# Nanobody substitutions at an aspartate racemase interface

The target was aspartate racemase from Chitinophaga.

Target sequence: MQVNNVSKKKLGIIGGMGSHAGVWLFNRITELSYAQKDQEYLDILVHNNSAIPDRTRAIVYKESSPLPELERSISIFNNSAVEVAVLACMTAHYYCEQLEQHFQGKILSAVNLVQEELTTNPLYTGKKKIGIIGSTGLLRSGIYQQRLEPLGYEVVTLNETEQEEFFMRPIYMDGGIKSGCLTDEVKQMFCCQVPILVSKGAEVVIGACSEVPLVMKGSMVVPFIDAFELLARKTVEYCYYGARTISKIKN

Starting nanobody, numbered sequentially rather than by an antibody scheme: DVQLVESGGGLVQPGGSLRLSCAASGRTSSTFQMGWFRQAPGKEREFIGAIVRFVGVTYYALSEKGRFTISRDNSKNTLYLQMNSLRPEDTAVYYCAAQSTDGKTFESVDYWGQGTLVTVSS

The predicted pose of the binder on its target:
Amino acid sequence: MQVNNVSKKKLGIIGGMGSHAGVWLFNRITELSYAQKDQEYLDILVHNNSAIPDRTRAIVYKESSPLPELERSISIFNNSAVEVAVLACMTAHYYCEQLEQHFQGKILSAVNLVQEELTTNPLYTGKKKIGIIGSTGLLRSGIYQQRLEPLGYEVVTLNETEQEEFFMRPIYMDGGIKSGCLTDEVKQMFCCQVPILVSKGAEVVIGACSEVPLVMKGSMVVPFIDAFELLARKTVEYCYYGARTISKIKN
Amino acid sequence: DVQLVESGGGLVQPGGSLRLSCAASGRTSSTFQMGWFRQAPGKEREFIGAIVRFVGVTYYALSEKGRFTISRDNSKNTLYLQMNSLRPEDTAVYYCAAQSTDGKTFESVDYWGQGTLVTVSS
């Protein structure tokens, strides 16, 4: 079967959570695409929905739900014949079950993809303690615990003080990652999370936020999974189904 | 930029203790973390543990069983490895190592010491 004869899936990206995360995911998918000319790229609809309420505040403080705006994005995709949807926010994956009930296509869940990677890749054989780097909303939502603990994994996270000092502050402080400043000090603060998680017994660390690829590239002692990089790679594979997968694995 | 010199190796009986030192000099403020590796005869170099300079956190290889402790004396720019309850299989050359602050490659070691031999034998 010739790769060029395989029908590519139309992709929808829900961005705006923040906007730079959606841009990163669109760009990375484009870079990984099995294409040498314009017509071989994926047909992609990006909805940069900046109206989506804060996911952490909704989950932790029961403030305005993101769900109505996420469903509006799904309706746009349904009306545009989009076949595959992805969320450019790990914390927004909390809502995937409800969104799947309304979407006519398939939502690729980064949380499910991480679980599949852990259970199928021999690199992770025998690893039980899984460290997670992510927003407070993600960690409090329990979506990784709910997915992984029934399979025999233990999820390891920063405590509240560590989460504030080494995740929240480097991202949101003046001169932090959100402001576009990537000083050595900010990178060092953010990178301390891996040694801390390993000191707590983590055997694999998952980077589950859009800031990870900006400041981290693996670890000295444990395997590291960038959940957004994994999402990008698996989205390309799924959308091209059976096409060019071997030529793109090496990136 | 960074020079690492190990000392304190030698012959020790099984069940004994030994403290290794690593004197660091040069641009030591340019390091993210410092740590210890070892290489037994005929084996690959293996990670023991490290200390992160910025926050002072120590962490250890998953295979480490709690007999070894890493500490640092900031006033002397010296890293220590305290080894207790030593066994013949701990016989190896022990290396001090440091990683730079560039932040792009967490897995790389940028500076190695010359190594110090530890022999555990009756």
């Amino acid at each position: 079967m010739q790769v060029n004869n395989v029908s590519k899936k139309k992709l929808g990206i829900i961005g705006g959570m923040g906007s730079h995360a959606g841009v990163w995911l669109f760009n990375r998918i484009t870079e990984l695409s099995y294409a040498q000319k314009d017509q071989e790229y994926l047909d992609i609809l990006v909805h940069n929905n900046s109206a989506i309420p804060d996911r952490t505040r909704a989950i932790v403080y029961k403030e305005s739900s993101p769900l109505p705006e996420l469903e509006r994005s799904i309706s746009i995709f349904n009306n545009s014949a989009v076949e595959v949807a992805v969320l450019a926010c790990m914390t927004a994956h909390y809502y995937c079950e409800q969104l799947e009930q309304h979407f006519q296509g398939k939502i690729l869940s980064a949380v499910n993809l991480v679980q599949e990677e852990l259970t199928t890749n021999p690199l992770y054989t025998g690893k039980k303690k899984i460290g997670i780097i992510g927003s407070t909303g993600l960690l409090r939502s329990g979506i990784y615990q709910q997915r992984l603990e029934p399979l025999g994994y233990e999820v390891v996270t920063l405590n509240e003080t560590e989460q504030e000092e080494f995740f929240m502050r480097p991202i949101y402080m003046d001169g932090g990652i959100k402001s576009g400043c990537l000083t050595d000090e900010v990178k060092q603060m953010f990178c301390c999370q891996v040694p801390i998680l390993v000191s707590k017994g983590a055997e694999v660390v998952i980077g589950a936020c859009s800031e990870v690829p900006l400041v981290m590239k693996g670890s000295m002692v444990v395997p590291f999974i960038d959940a957004f990089e994994l999402l990008a790679r698996k989205t390309v594979e799924y959308c091209y189904y059976g096409a060019r997968t071997i030529s793109k694995i090496k990136n | 930029d960074v020079q690492l010199v190990e000392s304190g190796g030698g012959l020790v009986q099984p069940g004994g203790s030994l403290r290794l030192s690593c004197a660091a000099s040069g641009r030591t403020s340019s390091t993210f973390q410092m740590g210890w590796f070892r290489q037994a005869p005929g084996k690959e170099r293996e990670f023991i543990g490290a200390i992160v300079r910025f926050v002072g956190v120590t962490y250890y290889a998953l295979s480490e069983k709690g007999r070894f402790t890493i500490s640092r004396d900031n006033s002397k720019n010296t890293l220590y490895l305290q080894m207790n309850s030593l066994r013949p299989e701990d016989t190896a050359v022990y290396y001090c190592a440091a990683q730079s602050t560039d932040g792009k490659t967490f897995e790389s070691v940028d500076y190695w010491g010359q190594g110090t031999l530890v022999t555990v034998s009756s």

All structures were computer-generated, and the effects on binding were predicted from them, not measured.

## p.Val52Ile

The CDR2 substitution p.Val52Ile greatly underperformed the starting nanobody, the initial reference, in silico. Val52 had rested against target Pro195, whereas the variant could not be placed reliably. Isoleucine adds only one carbon, suggesting little spare room at this position.

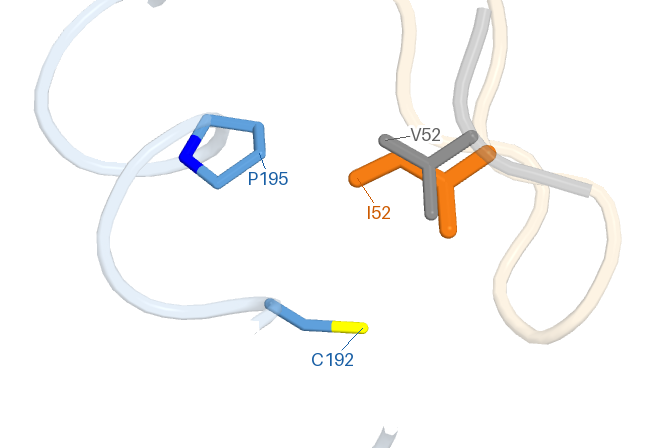
Close-up of p.Val52Ile, with the old side chain gray, the new one orange, and target Cys192 and Pro195 blue. In every panel, a dashed line is a polar contact in that particular model; the description keeps to bonds found in a majority of the models.

## p.Phe54Asp

Predicted binding was sharply reduced by p.Phe54Asp in CDR2. The phenyl ring had lain against target Met189 and Cys192, and no dependable pose emerged with aspartate. A carboxylate probably suited these sulfur-containing, largely nonpolar side chains poorly.

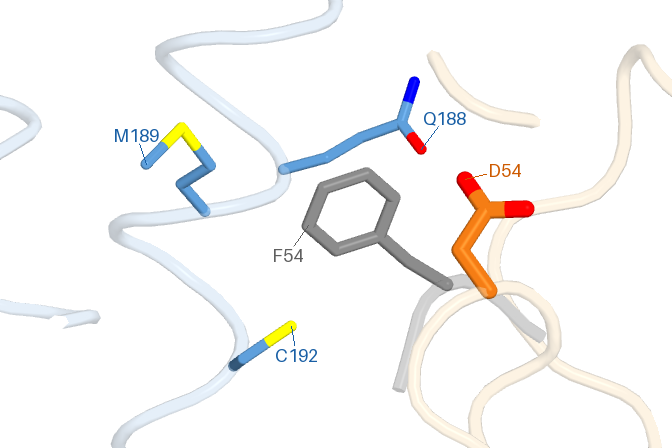
The p.Phe54Asp variant laid onto the reference pose, beside target Gln188, Met189 and Cys192.

## p.Tyr59Asn + p.Thr101Val

Combining p.Tyr59Asn in CDR2 with p.Thr101Val in CDR3 was predicted to be strongly deleterious. Tyr59 had covered target Pro195, Val198, Ser199 and Val221, while Thr101 had met target Gln188. The variant's placement was uncertain. Loss of the broad aromatic surface, the threonine hydroxyl or both could have been responsible.

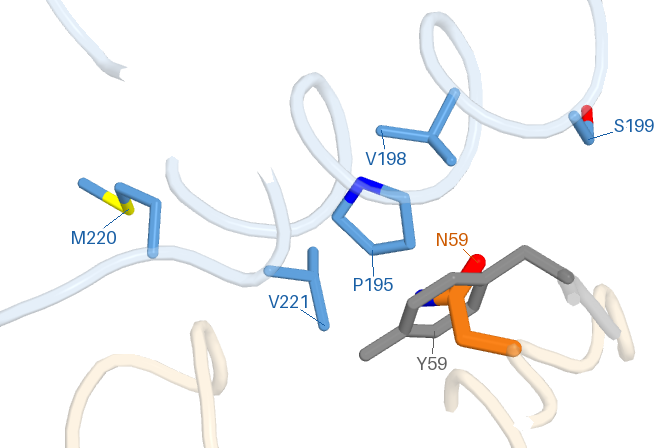
The p.Tyr59Asn site with target Pro195, Val198, Ser199 and Val221.

## p.Glu107Arg

The CDR3 charge reversal p.Glu107Arg was far inferior by the score. Glu107 had only grazed target Met220, yet the variant found no convincing pose. That marginal contact did not explain the result.

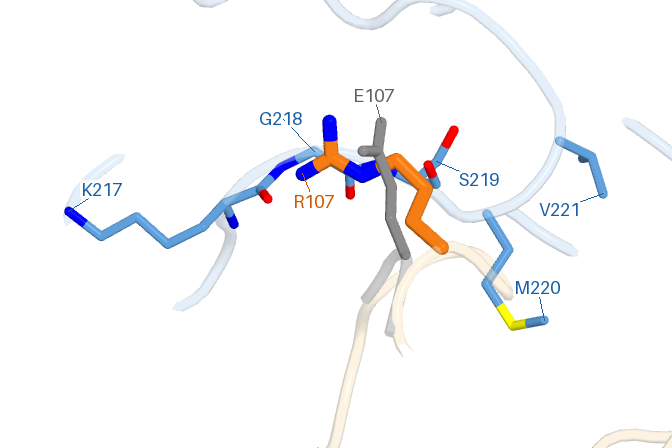
The p.Glu107Arg variant superimposed on the reference pose, near target Lys217 through Val221.

## p.Gln99Glu + p.Phe106Gly

Predicted binding was essentially unchanged by p.Gln99Glu + p.Phe106Gly, both in CDR3, and the reference was retained. Glu99 sat more firmly against target Met220 than glutamine had, while Gly106 gave up the ring's contacts with target Val194, Pro195 and Ser219. The nanobody shifted, gaining a hydrogen bond from its Ser29 backbone to target Gln188 but losing some packing elsewhere. The pair alone could not distinguish two neutral effects from opposing ones.

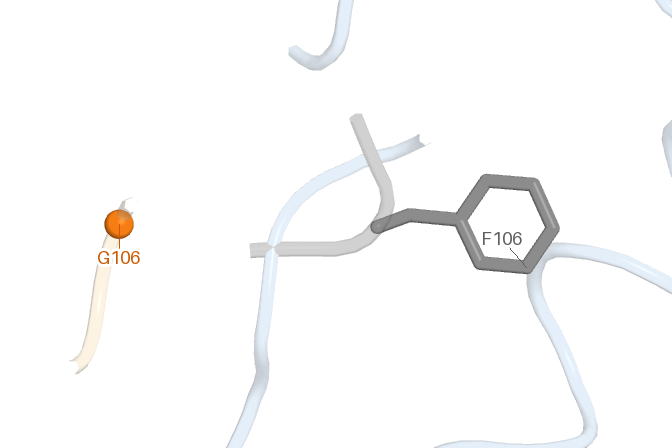
The p.Phe106Gly site, with the reference nanobody laid onto the new pose.

## p.Gln33Trp + p.Asp102Glu

Together, p.Gln33Trp in CDR1 and p.Asp102Glu in CDR3 were predicted to diminish binding severely. The original residues had made only glancing contact with target Met220 and Lys187, respectively, and the variant lacked a reliable pose. Both side chains grew, so crowding was plausible, but neither substitution could be singled out.

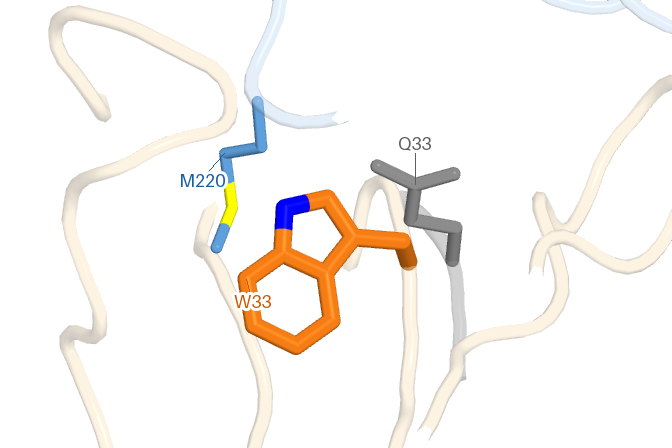
The p.Gln33Trp site beside target Met220.

## p.Val52Met

In CDR2, p.Val52Met underperformed by a wide margin in silico. Valine's contact with target Pro195 gave way to an unresolved binding mode. As with isoleucine, a larger hydrophobic side chain appeared hard to accommodate.

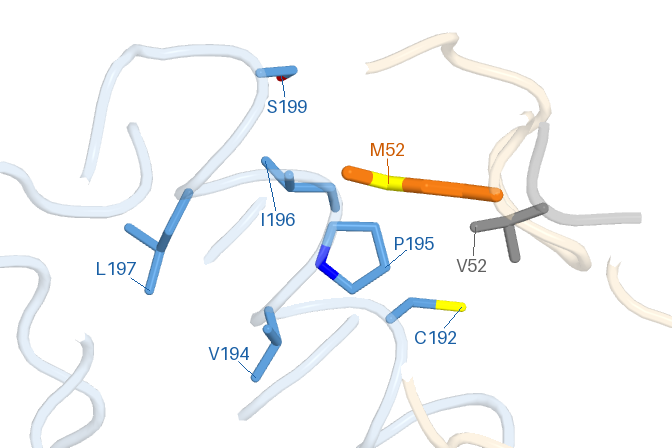
The p.Val52Met variant on the reference pose, with target residues including Cys192, Pro195 and Ile196.

## p.Phe106Gly

On its own, p.Phe106Gly was predicted to boost binding greatly, and this variant became the reference. The CDR3 ring's packing against target Val194, Pro195 and Ser219 was replaced by a faint contact with target Lys217. In the shifted pose, the nanobody's Ser29 backbone hydrogen-bonded to target Gln188, and its Phe32 and Gln33 reached target Lys217 and Pro195, respectively. Nanobody Val55, Tyr59 and Leu62 lost some packing.

Removing the ring may have let the nanobody settle into a better orientation. The earlier neutral pair thus implied that p.Gln99Glu had cancelled this benefit.

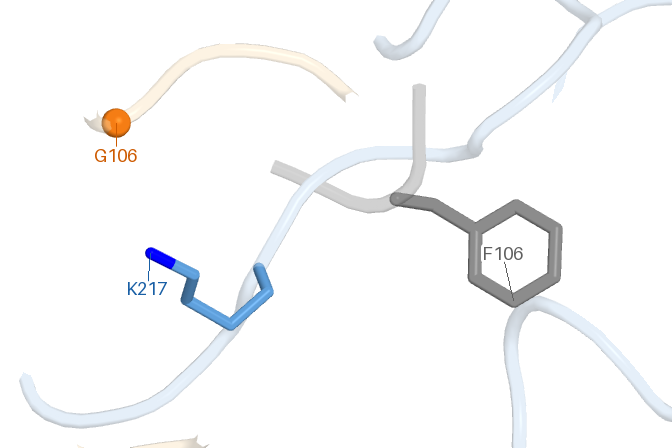
The p.Phe106Gly site near target Lys217, with the previous nanobody laid onto the new pose.

## p.Val52Ile + p.Phe54Lys

The CDR2 pair p.Val52Ile + p.Phe54Lys was far inferior to the new reference by the score. Ile52 kept valine's contacts with target Cys192 and Pro195, while Lys54 kept the ring's contact with target Gln188 but not Cys192. The pose moved, costing the nanobody its Ser29 hydrogen bond and part of its Phe32 packing. Either substitution could have displaced CDR1.

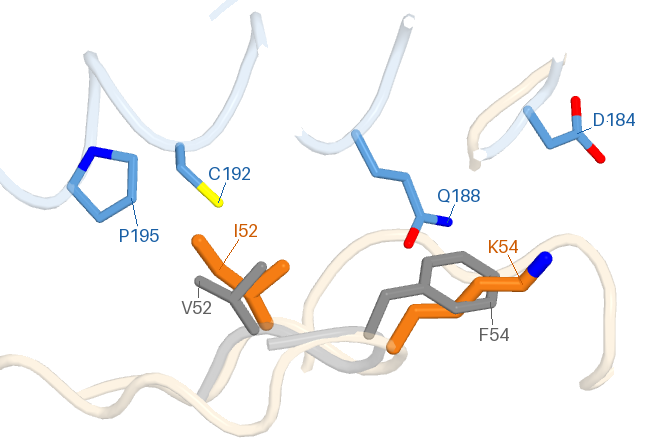
The p.Val52Ile + p.Phe54Lys sites near target Asp184, Gln188, Cys192 and Pro195, with the reference laid onto the new pose.

## p.Val52Leu + p.Ser108Thr

Predicted binding fell steeply with p.Val52Leu in CDR2 plus p.Ser108Thr in CDR3. Leu52 held on to target Cys192 but exchanged Pro195 for Gln188. Thr108 pressed against target Ser219 and Met220, which serine had only brushed. Despite further new contacts, the repositioned nanobody lost interactions through its Ser29, Phe32 and Gln33, which may have mattered more.

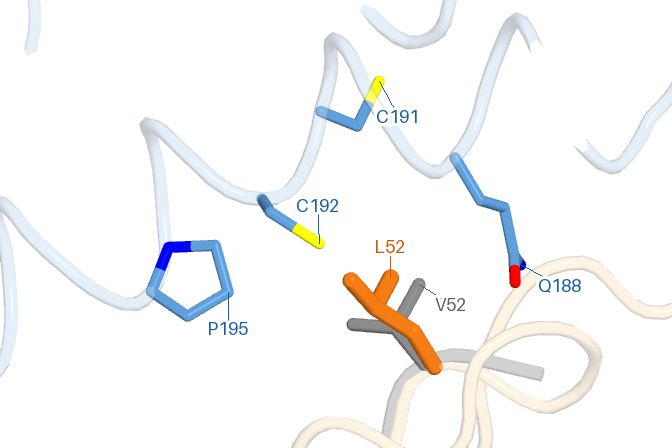
The p.Val52Leu site near target Gln188, Cys191, Cys192 and Pro195, with the reference laid onto the new pose.

## p.Val52Ile with Gly106 present

Repeated on the Gly106 reference, p.Val52Ile was predicted to be highly deleterious. Contacts with target Cys192 and Pro195 persisted, but nanobody Ser29 lost its bond to target Gln188, and nanobody Phe32 left target Cys192 and Lys217. Isoleucine alone therefore reproduced the CDR1 losses seen alongside Lys54, suggesting that its extra bulk disturbed the neighboring loop's fit.

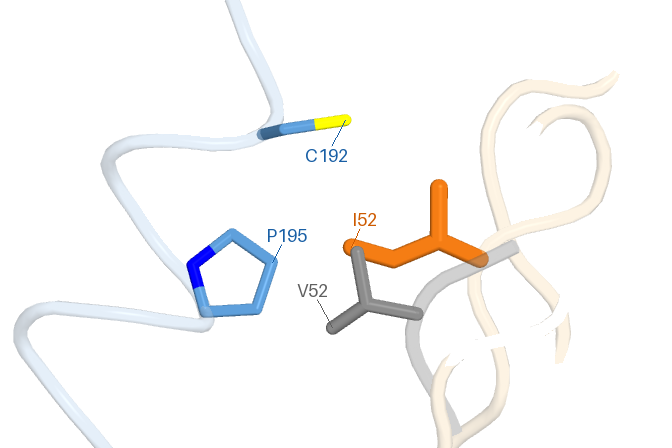
The p.Val52Ile site with target Cys192 and Pro195.

## p.Thr31Ile + p.Phe54Lys

The variant joining p.Thr31Ile in CDR1 to p.Phe54Lys in CDR2 outperformed the reference in silico, and both substitutions were carried forward. Ile31, like threonine, only skimmed target Gln188. Lys54 remained against Gln188, although both it and nanobody Phe32 lost contact with target Cys192.

The gains lay in CDR3, where Thr105 met target Val215, and Gly106 and Glu107 formed backbone-to-backbone hydrogen bonds with target Met216 and Gly218, respectively. Local contacts did not explain this distant change, and neither substitution could be credited alone.

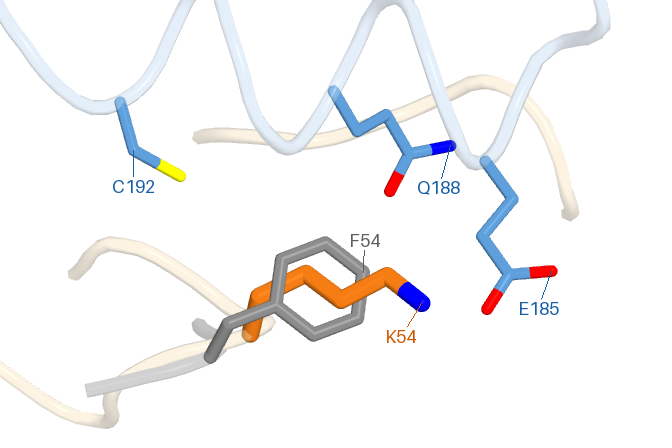
The p.Phe54Lys site with target Glu185, Gln188 and Cys192.

## p.Gln99Glu

Against the updated reference, p.Gln99Glu in CDR3 was predicted to diminish binding greatly. Gln99 had hydrogen-bonded to the backbone of target Gly218 and leaned on target Met220, whereas glutamate only skirted that loop. Glutamate lacks the amide's hydrogen-bond donor, a likely cause. A new salt bridge between nanobody Lys54 and target Asp184 did not compensate, and CDR1 contacts were also lost.

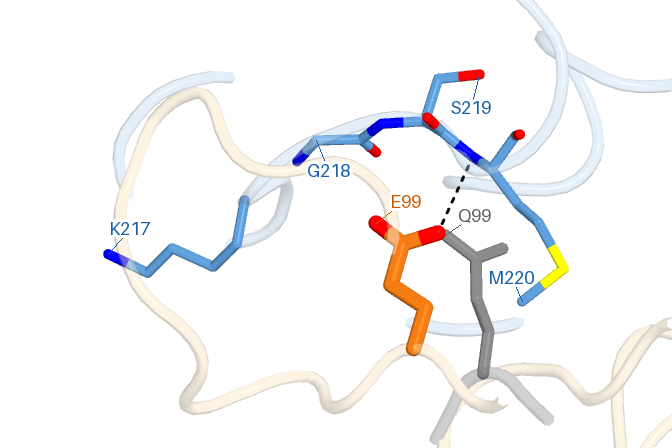
The p.Gln99Glu site beside target Lys217, Gly218, Ser219 and Met220.

## p.Thr101Ala + p.Gly103Glu

By the score, the CDR3 pair p.Thr101Ala + p.Gly103Glu was greatly inferior. Thr101 had hydrogen-bonded to target Asp184, made a backbone hydrogen bond with target Lys187 and nestled against Lys187 and Gln188. Alanine kept no stable contact. Although Glu103 gained a backbone hydrogen bond with target Lys217, which glycine had scarcely reached, the pose shifted. Losing the threonine anchor was a plausible cause, but it was not tested alone.

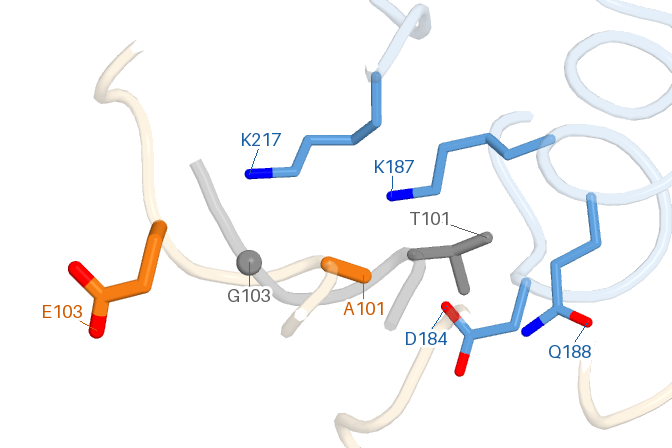
The p.Thr101Ala + p.Gly103Glu sites with target Asp184, Lys187, Gln188 and Lys217.

## p.Ser29Glu + p.Gly35Pro

Predicted binding was reduced by p.Ser29Glu + p.Gly35Pro in CDR1. Glu29 preserved the backbone hydrogen bond to target Gln188, and Pro35 engaged target Met220 more fully than glycine had. Packing elsewhere was redistributed: nanobody Val57 gained contacts, while its Gln33 and Thr105 left target Pro195 and Val215, respectively. Either the added charge or proline's rigidity may have been unfavorable.

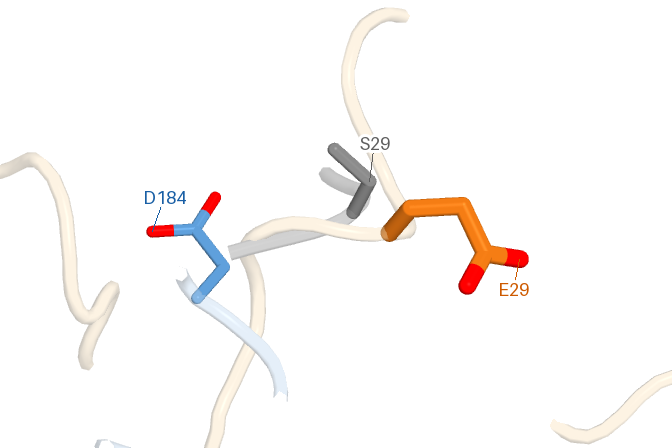
The p.Ser29Glu site with target Asp184.

## p.Val109Met

The CDR3 variant p.Val109Met underperformed heavily in silico. Valine had lightly touched target Met220, whereas methionine made no persistent contact. Nanobody Gln33 also lost target Pro195 and Met220, and nanobody Phe32 traded target Lys217 for Cys192. The longer side chain may have acted indirectly by disturbing the loops.

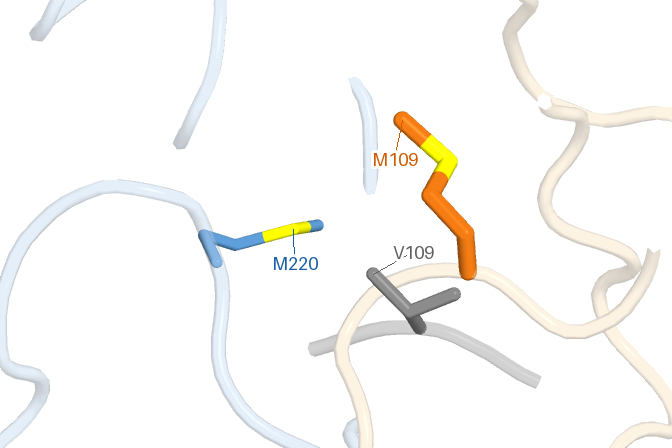
The p.Val109Met site beside target Met220.

## Final design: p.Thr31Ile + p.Phe54Lys + p.Phe106Gly

The best design carried these three substitutions and far outperformed the starting nanobody in silico. Its interface was modelled with moderate confidence.

Final sequence: DVQLVESGGGLVQPGGSLRLSCAASGRTSSIFQMGWFRQAPGKEREFIGAIVRKVGVTYYALSEKGRFTISRDNSKNTLYLQMNSLRPEDTAVYYCAAQSTDGKTGESVDYWGQGTLVTVSS

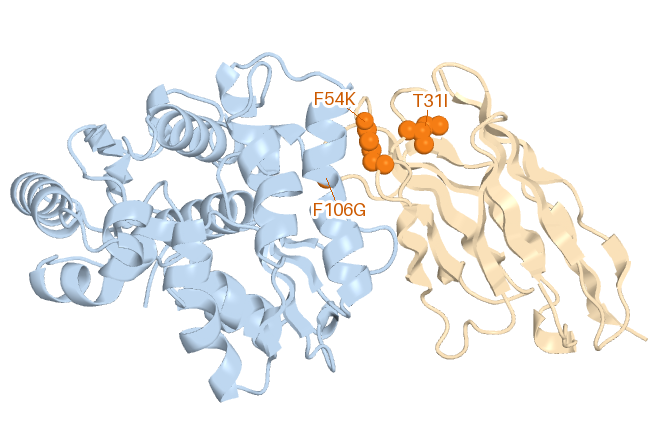
The final complex, with the target pale blue, the nanobody pale orange, and its Ile31, Lys54 and Gly106 substitutions as orange spheres.

Against the target's helical surface, the predictions favored a nanobody with compact Val52 on target Cys192 and Pro195, aromatic Phe32 on target Gln188 and Cys191, and aromatic Tyr59 across target Pro195, Val198 and Ser199. Polar anchors came from the nanobody's Ser29 backbone at target Gln188 and its Thr101 hydroxyl at target Asp184. Lys54 was favored in combination with Ile31.

Along the target loop from Met216 to Val221, the predictions favored glycine over a ring at nanobody position 106, backbone hydrogen bonds from CDR3 residues 104 to 107, and an amide at 99. Framework Phe37 and Phe47 covered target Met220, and nanobody Asp110 formed a salt bridge with target Lys217.

The predictions argued against enlarging nanobody Val52, placing acids at 54 or 99, and introducing Arg107 or Met109. Replacements of Tyr59 and Thr101 were also disfavored, although only paired substitutions tested them.